The antibody Fv in this example covers a patch of strands and adjoining loops on a secretion system C-terminal sorting domain-containing protein from unclassified Flavobacteriaceae. The patch is largely hydrophobic, built from isoleucine, leucine and valine, with a lysine and an arginine supplying positive charge.

Target sequence: MSCLGLAAQQEAVESFNKNSEEKLAFQLYPNPMTGNTLNIVSDHTGLMSVLVVNILGEVVYETTTYEHFITPNNLKAGIYIVKIMRGGRQGLGRLVVP

Starting Fv: VH: EVQLVQSGAEVKKPGASVKVSCKASGYTFVEFDIHWVRQAPGQGLEWIGYIDPENGGTTYRRKFQGRVTMTADTSTSTVYMELSSLRSEDTAVYYCARNTNLLRFFTYWGQGTLVTVSS VL: DVQVTQSPSSLSASVGDRVTITCRSSQSLQDSDGYNYLSWYLHKPGKAPQLLIYEAYFRNSGVPDRFSGSGSGTDFTLTISSLQPEDFATYYCQQSLDDLSTFGQGTKVEIK

Co-folded model of the target and the binder:
């Protein structure tokens, strides 16, 4: 009978929990964004608020939708942060526009 | 307009502590980390560490562990960096900088704070 | 620790010259998604550093077209295609692959 070599490494770094909104897990597809449509796959449903933010922190696209995708037109080549709020949760993702 | 405004220059003796402030404006304070970078005379840029203002979590370069403390006051949108047990080699210009979440590079910088440690 | 080393440490150049600065990392800066965690900064005495290039290739807002970044993995290059008077400064690369960032030692570009 073999033993595991290492103990679990989960750190409890939540000693300063500030009652922030619970995190939303999601994926962006396709990424890099090769067309005009960005699919947003998450484990929650309902009305979704989406912000696309450039590296300066400026909002360059904003929408609220029940769909599982957005169509941010005319994004310049670069890296963006996609902020999503759905079901009282929020999450951030990195989007590459070639 | 995003701004990071730092406290003024400090002159300290060896063994003392210094506390430098960085007041942020023009964005949602808790959404971005604040990093500290210094440059000693004739030297390059040296990263010190960062604070997450949302939860107060910090990460410091090992060289500074035990001597540096970073704190955030969300009511004033201000980050503080305290460096203790000062030595002459701690003489430097200290910068605060904001990273873009997930991307880990610094788009906005404070103006710098000169800390001089002399006997 | 991830170390980055710039070359050259300094150079002399004239207005209009093409300038090339390299940054070499002790390990790959590319993550599993293909992103290169390498950025370039310009720094002048008495001023804060300025971001020029992020993720090896992309210019920050307001950065002139004469600045370009290239490379991947461990070897990266900043090119200034035609040096201007305002470009005499010290340039730094920065690795940010993990929580612990590191700057290169800097490359001082001086007027010839």
């Amino acid at each position: 009978m073999s033993c595991l070599g290492l103990a679990a490494q989960q750190e409890a770094v939540e000693s300063f929990n500030k009652n922030s909104e619970e995190k939303l897990a999601f994926q962006l597809y396709p990424n890099p964004m090769t067309g005009n449509t960005l699919n947003i796959v998450s484990d929650h449903t309902g009305l979704m608020s989406v912000l696309v933010v450039n590296i300066l922190g400026e909002v360059v696209y904003e929408t609220t939708t029940y769909e599982h995708f957005i169509t941010p037109n005319n994004l310049k080549a670069g890296i963006y942060i996609v902020k999503i709020m759905r079901g009282g949760r929020q999450g951030l993702g990195r989007l590459v526009v070639p | 307009e995003v701004q990071l405004v730092q406290s003024g220059a400090e002159v300290k003796k060896p063994g003392a502590s210094v506390k430098v402030s960085c007041k942020a404006s023009g964005y949602t304070f808790v959404e971005f980390d604040i990093h500290w970078v210094r440059q000693a005379p004739g030297q390059g840029l040296e990263w010190i560490g960062y604070i997450d203002p949302e939860n107060g979590g910090t990460t410091y370069r090992r060289k500074f562990q035990g001597r540096v403390t970073m704190t955030a006051d969300t009511s004033t949108s201000t980050v503080y960096m305290e460096l203790s047990s000062l030595r002459s080699e701690d003489t430097a210009v200290y910068y605060c900088a904001r990273n873009t979440n997930l991307l880990r590079f610094f788009t906005y910088w404070g103006q710098g704070t000169l800390v001089t440690v002399s006997s | 620790d991830v170390q980055v080393t710039q070359s050259p440490s300094s150079l002399s150049a004239s207005v209009g010259d093409r300038v090339t600065i390299t940054c070499r990392s002790s390990q790959s800066l590319q993550d599993s998604d293909g992103y290169n965690y390498l950025s370039w900064y310009l720094h002048k005495p008495g001023k804060a550093p300025q971001l020029l290039i992020y993720e090896a290739y992309f210019r920050n807002s307001g950065v002139p077209d004469r600045f370009s970044g290239s490379g991947s993995g461990t070897d990266f290059t900043l090119t200034i295609s035609s040096l201007q008077p305002e470009d005499f400064a010290t340039y730094y690369c920065q690795q940010s692959l993990d929580d612990l960032s590191t700057f290169g030692q800097g490359t001082k570009v001086e007027i010839k």

All structures and outcomes here are computed rather than measured, so any statement about binding is a prediction. Residues are numbered sequentially along each chain, not by an antibody scheme.

At the start, heavy-chain CDR-H3 lies across target Ile55, Leu56, Ile79, Ile81 and Leu92, while light-chain aromatic residues gather around target Ile79 and Arg94. Each variant is made from, and compared with, the reference: the best design so far.

## Heavy-chain T100A

In CDR-H3, Thr100 hydrogen-bonds to the backbone of target Ile55 and rests against target Ile81. With alanine in its place, the variant ranks better and becomes the reference.

The pose shifts: Ala100 meets target Ile55, and heavy-chain Asn101 gains a backbone hydrogen bond to the same residue. The smaller side chain may let the loop settle more favorably, outweighing losses that include the salt bridge from heavy-chain Glu31 to target Lys83.

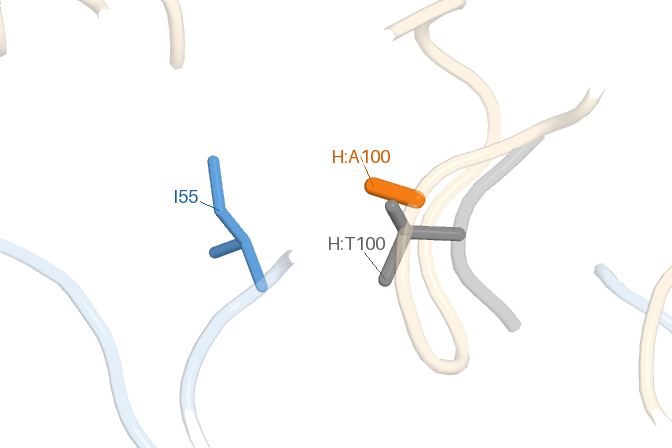
Heavy-chain T100A beside target Ile55, with the old side chain gray, the new one orange and the target blue. In every panel, a dashed line is a polar contact in that particular model; only those that persist from model to model count as bonds in the text.

## Heavy-chain R104Q

Arg104 of CDR-H3 lies against target Cys3, Leu4 and Gly5. Glutamine ranks about level with it, and the reference stands.

Gln104 only grazes target Gly5, and in the shifted pose light-chain Asp33 loses a salt bridge to target Arg94. The arginine's contacts with the target's N-terminus appear to contribute little.

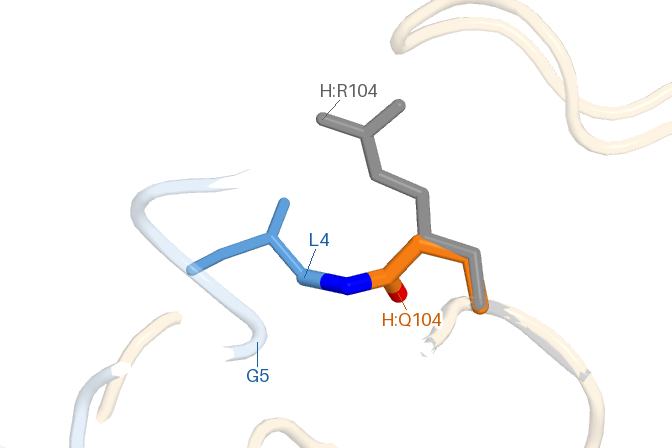
Heavy-chain R104Q with target Leu4 and Gly5.

## Heavy-chain F105Y

This mutation adds a hydroxyl to Phe105, a CDR-H3 residue that presses on target Ile55. The predicted effect is strongly negative, so phenylalanine stays.

No reliable pose emerges. One plausible reason is that this hydrophobic site offers the hydroxyl neither room nor a hydrogen-bond partner.

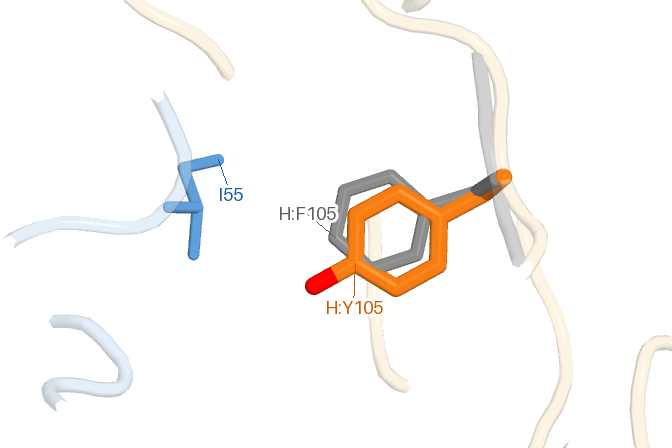
Heavy-chain F105Y laid onto the reference pose, beside target Ile55.

## Heavy-chain N99D

Asn99 in CDR-H3 has no lasting contact with the target. Making it an aspartate has a neutral predicted effect, and the mutation is not kept.

Asp99 also stays clear of the target, but the pose moves. Heavy-chain Asp33 and Asp52 gain salt bridges to target Lys18, while heavy-chain Ala100 and Asn101 leave target Ile55. These changes may roughly cancel.

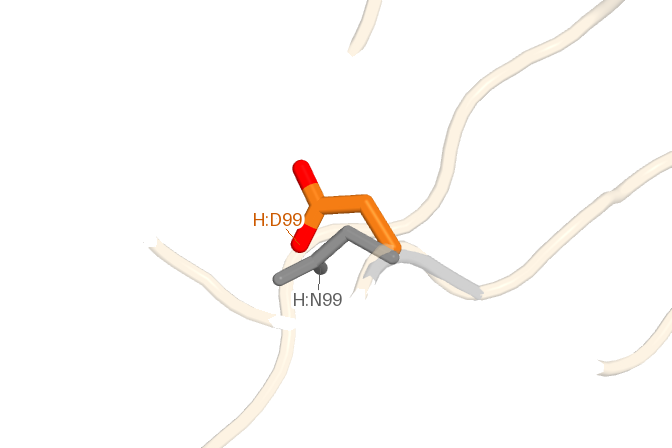
Heavy-chain N99D, with no target residue near enough to draw.

## Heavy-chain R98W/T107D with light-chain D31M

In CDR-H3, Arg98 hydrogen-bonds to the backbone of target Leu56, and Thr107 leans on that leucine. Light-chain Asp31, in CDR-L1, forms a salt bridge with target Arg94. The triple variant scores far below the reference and is dropped.

The complex cannot be modelled with confidence. Losing polar contacts and placing a charge beside a leucine could each be costly, but their shares cannot be separated.

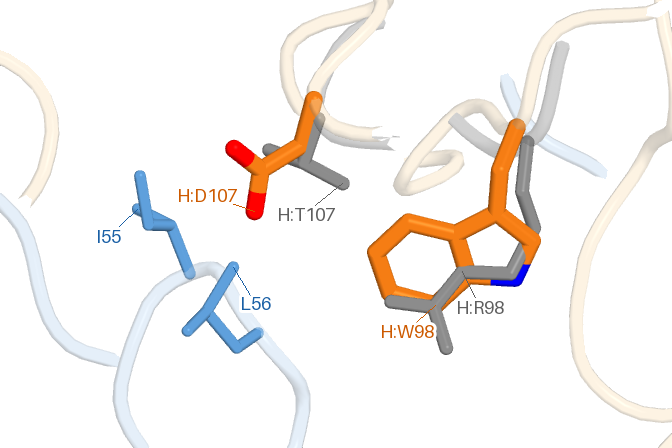
Heavy-chain R98W/T107D laid onto the reference pose, with target Ile55 and Leu56.

## Heavy-chain T107N

Here Thr107, in contact with target Leu56, changes alone to asparagine. The variant ranks far worse, and threonine remains.

There is no trustworthy pose to inspect. Asparagine lacks threonine's methyl group and branched shape, so its amide is probably a poor match for the leucine surface.

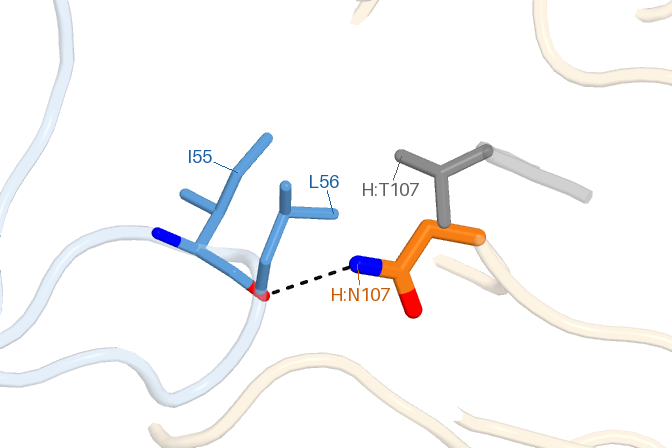
Heavy-chain T107N with target Ile55 and Leu56.

## Heavy-chain N101L

Asn101 of CDR-H3 hydrogen-bonds to the backbones of target Asn54 and Ile55, and sits against target Ile55 and Gly57. The leucine variant scores above the reference and replaces it.

In a shifted pose, Leu101 keeps the backbone-to-backbone bond with target Ile55 and nestles among target Val53, Ile55 and Ile81. Burying a nonpolar side chain there likely more than repays the lost bond to target Asn54.

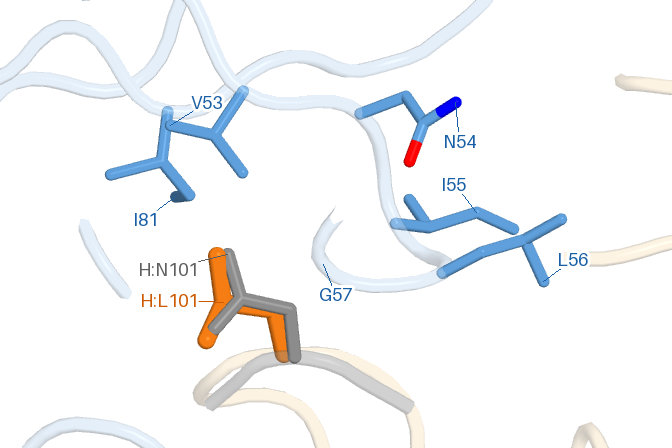
Heavy-chain N101L with target Val53 through Gly57 and Ile81.

## Light-chain D33E

Asp33 in CDR-L1 makes no stable contact in the current reference. Lengthening it to glutamate leaves the ranking essentially unchanged, and aspartate is retained.

The pose shifts, and Glu33 only brushes target Arg94. Opposite charges seem to add little when they meet so loosely.

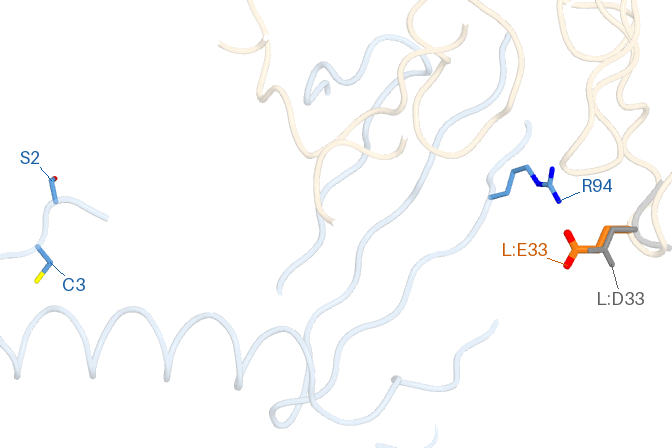
Light-chain D33E with target Ser2, Cys3 and Arg94.

## Heavy-chain F32Y/N99E/R104G

Phe32 in CDR-H1 skims target Leu56 and Gly57, while Asn99 and Arg104 in CDR-H3 now have no persistent target contact. Together the mutations have a positive predicted effect, and all are carried forward.

Tyr32 lightly touches target Val53 and Gly57, and Glu99 and Gly104 remain unengaged. As the pose shifts, heavy-chain Leu103 recovers its starting contacts with target Ile79, Ile81 and Arg94. Heavy-chain Leu101 gives up target Val53 and its backbone bond to target Ile55. The benefit may come indirectly, through the loop's conformation, and no single mutation can be credited.

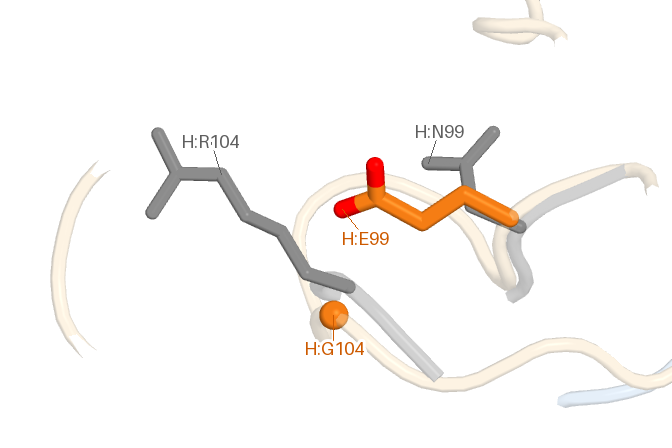
Heavy-chain N99E/R104G, with no target residue within drawing range.

## Heavy-chain L101G/L102V with light-chain S32H

In CDR-H3, Leu101 contacts target Ile81 and Leu92, and Leu102 contacts target Phe16 and Leu92. Light-chain Ser32, in CDR-L1, has no regular partner. This combination ranks worse and is set aside.

Neither Gly101 nor Val102 holds a target contact, and His32 just reaches target Gln9. Lost hydrophobic packing is the likeliest cause, although the mutations are not tested separately.

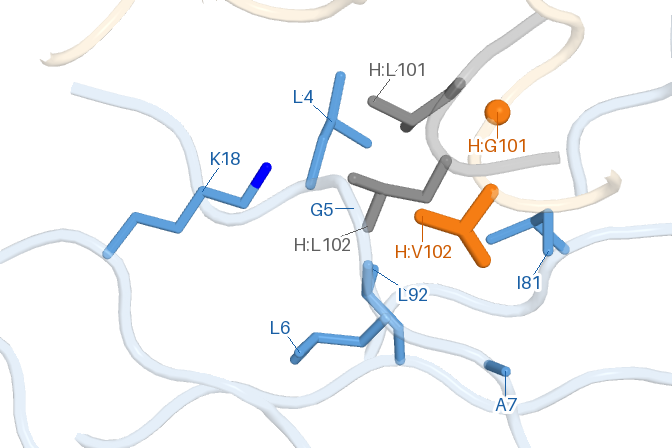
Heavy-chain L101G/L102V with nearby target residues, including Lys18, Ile81 and Leu92.

## Light-chain Y57F

Tyr57 in CDR-L2 does not consistently touch the target. Removing its hydroxyl gives a variant that scores about even with the reference, which stays in place.

Phe57 is equally uninvolved, suggesting that the hydroxyl matters little to the interface.

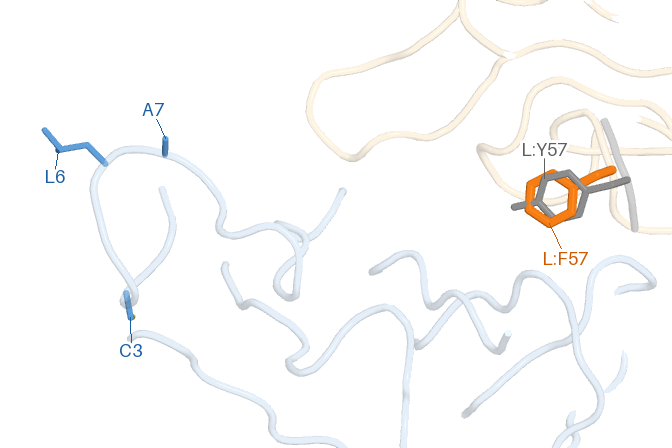
Light-chain Y57F with target Cys3, Leu6 and Ala7.

## Heavy-chain T107W

Tryptophan replaces Thr107 of CDR-H3, which now fits against both target Ile55 and Leu56. The predicted effect is large and negative, so the reference is kept.

No dependable pose is found, and the indole may simply be too large. Since asparagine also fares poorly, the site seems to need a compact side chain with some nonpolar surface.

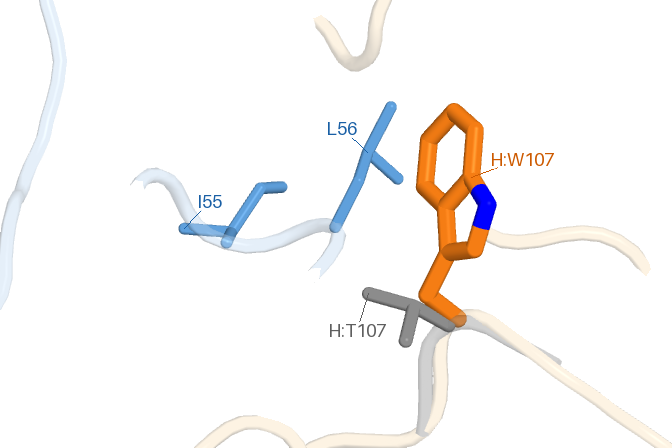
Heavy-chain T107W laid onto the reference pose, with target Ile55 and Leu56.

## Heavy-chain Y108F

Tyr108, at the end of CDR-H3, lies on target Leu56. Phenylalanine ranks about the same and is not adopted.

Phe108 preserves the contact, so the ring probably does the work. Elsewhere, heavy-chain Asp52 gains a salt bridge to target Lys18 without lifting the ranking.

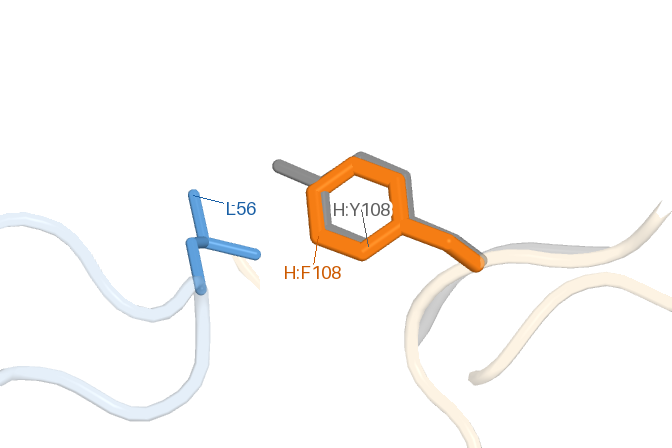
Heavy-chain Y108F beside target Leu56.

## Light-chain Y54F

The framework residue Tyr54 touches target Ile55 and Ile79. Without its hydroxyl, the variant scores far below the reference, and tyrosine is retained.

The modelled pose is uncertain, and the tyrosine's packing contacts do not explain so large a loss. The hydroxyl might help organize neighboring antibody residues.

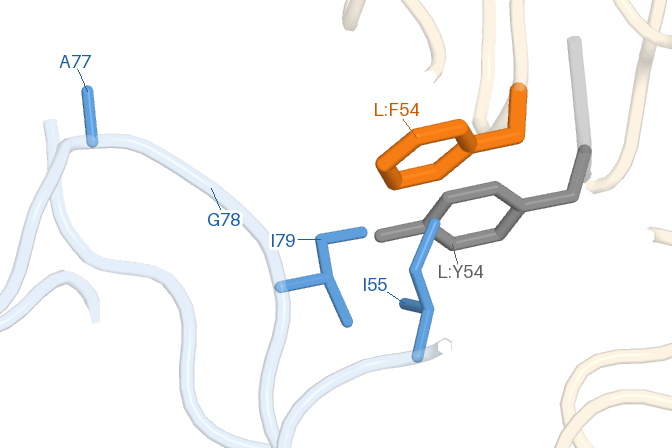
Light-chain Y54F with target Ile55, Ala77, Gly78 and Ile79.

## Heavy-chain E54Y

Glu54 in CDR-H2 has no sustained contact with the target. With tyrosine here, the variant ranks better and becomes the reference.

The new ring lies against target Asn17. It probably extends the interface by offering a broad surface to a loop that the glutamate does not engage.

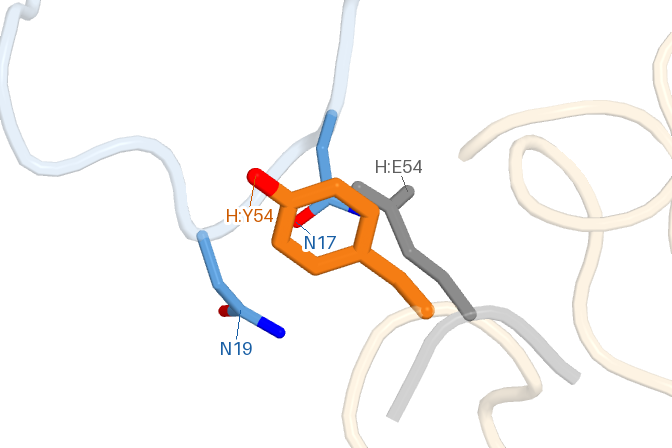
Heavy-chain E54Y with target Asn17 and Asn19.

## The resulting design

The best design carries heavy-chain F32Y/E54Y/N99E/T100A/N101L/R104G and an unchanged light chain. It ranks far better than the start, and its interface is predicted with confidence.

Final Fv: VH: EVQLVQSGAEVKKPGASVKVSCKASGYTFVEYDIHWVRQAPGQGLEWIGYIDPYNGGTTYRRKFQGRVTMTADTSTSTVYMELSSLRSEDTAVYYCAREALLLGFFTYWGQGTLVTVSS VL: DVQVTQSPSSLSASVGDRVTITCRSSQSLQDSDGYNYLSWYLHKPGKAPQLLIYEAYFRNSGVPDRFSGSGSGTDFTLTISSLQPEDFATYYCQQSLDDLSTFGQGTKVEIK

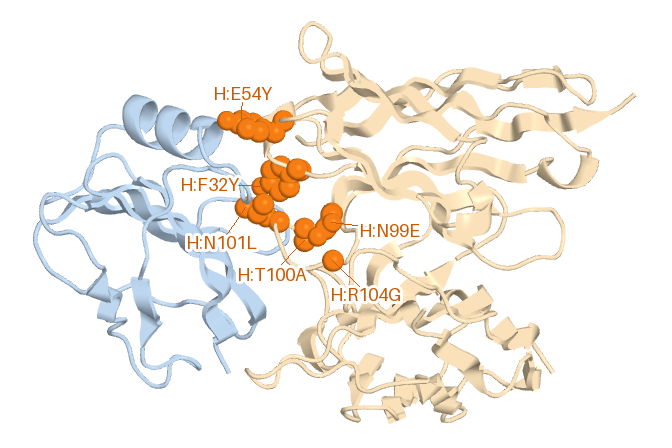
The whole final complex, with the target pale blue, the binder pale orange and side chains that differ from the start as orange spheres.

## What the predictions favor

The predictions favor a closely fitted hydrophobic center. Heavy-chain leucines at 101, 102 and 103 together cover target Ile79, Ile81 and Leu92. Target Ile55 and Leu56 are met by a small heavy-chain Ala100, a nonpolar Phe105, a compact Thr107 and either tyrosine or phenylalanine at 108. Light-chain position 54 favors tyrosine, hydroxyl included.

Polar contacts surround this center in the model, though their individual worth is untested. Heavy-chain Arg98 bonds to the backbone of target Leu56, heavy-chain Glu31 pairs with target Lys83, heavy-chain Asp33 and Asp52 with target Lys18, and light-chain Asp31 with target Arg94. A tyrosine at heavy-chain 54 adds a favorable contact with target Asn17.

The predictions argue against adding a hydroxyl at heavy-chain 105, removing one at light-chain 54, or putting a bulky or more polar residue at heavy-chain 107. Shortening heavy-chain Leu101 and Leu102 is probably also best avoided. Conservative mutations outside the main contacts make little difference, whereas beside target Ile55 even one atom can carry a large predicted cost.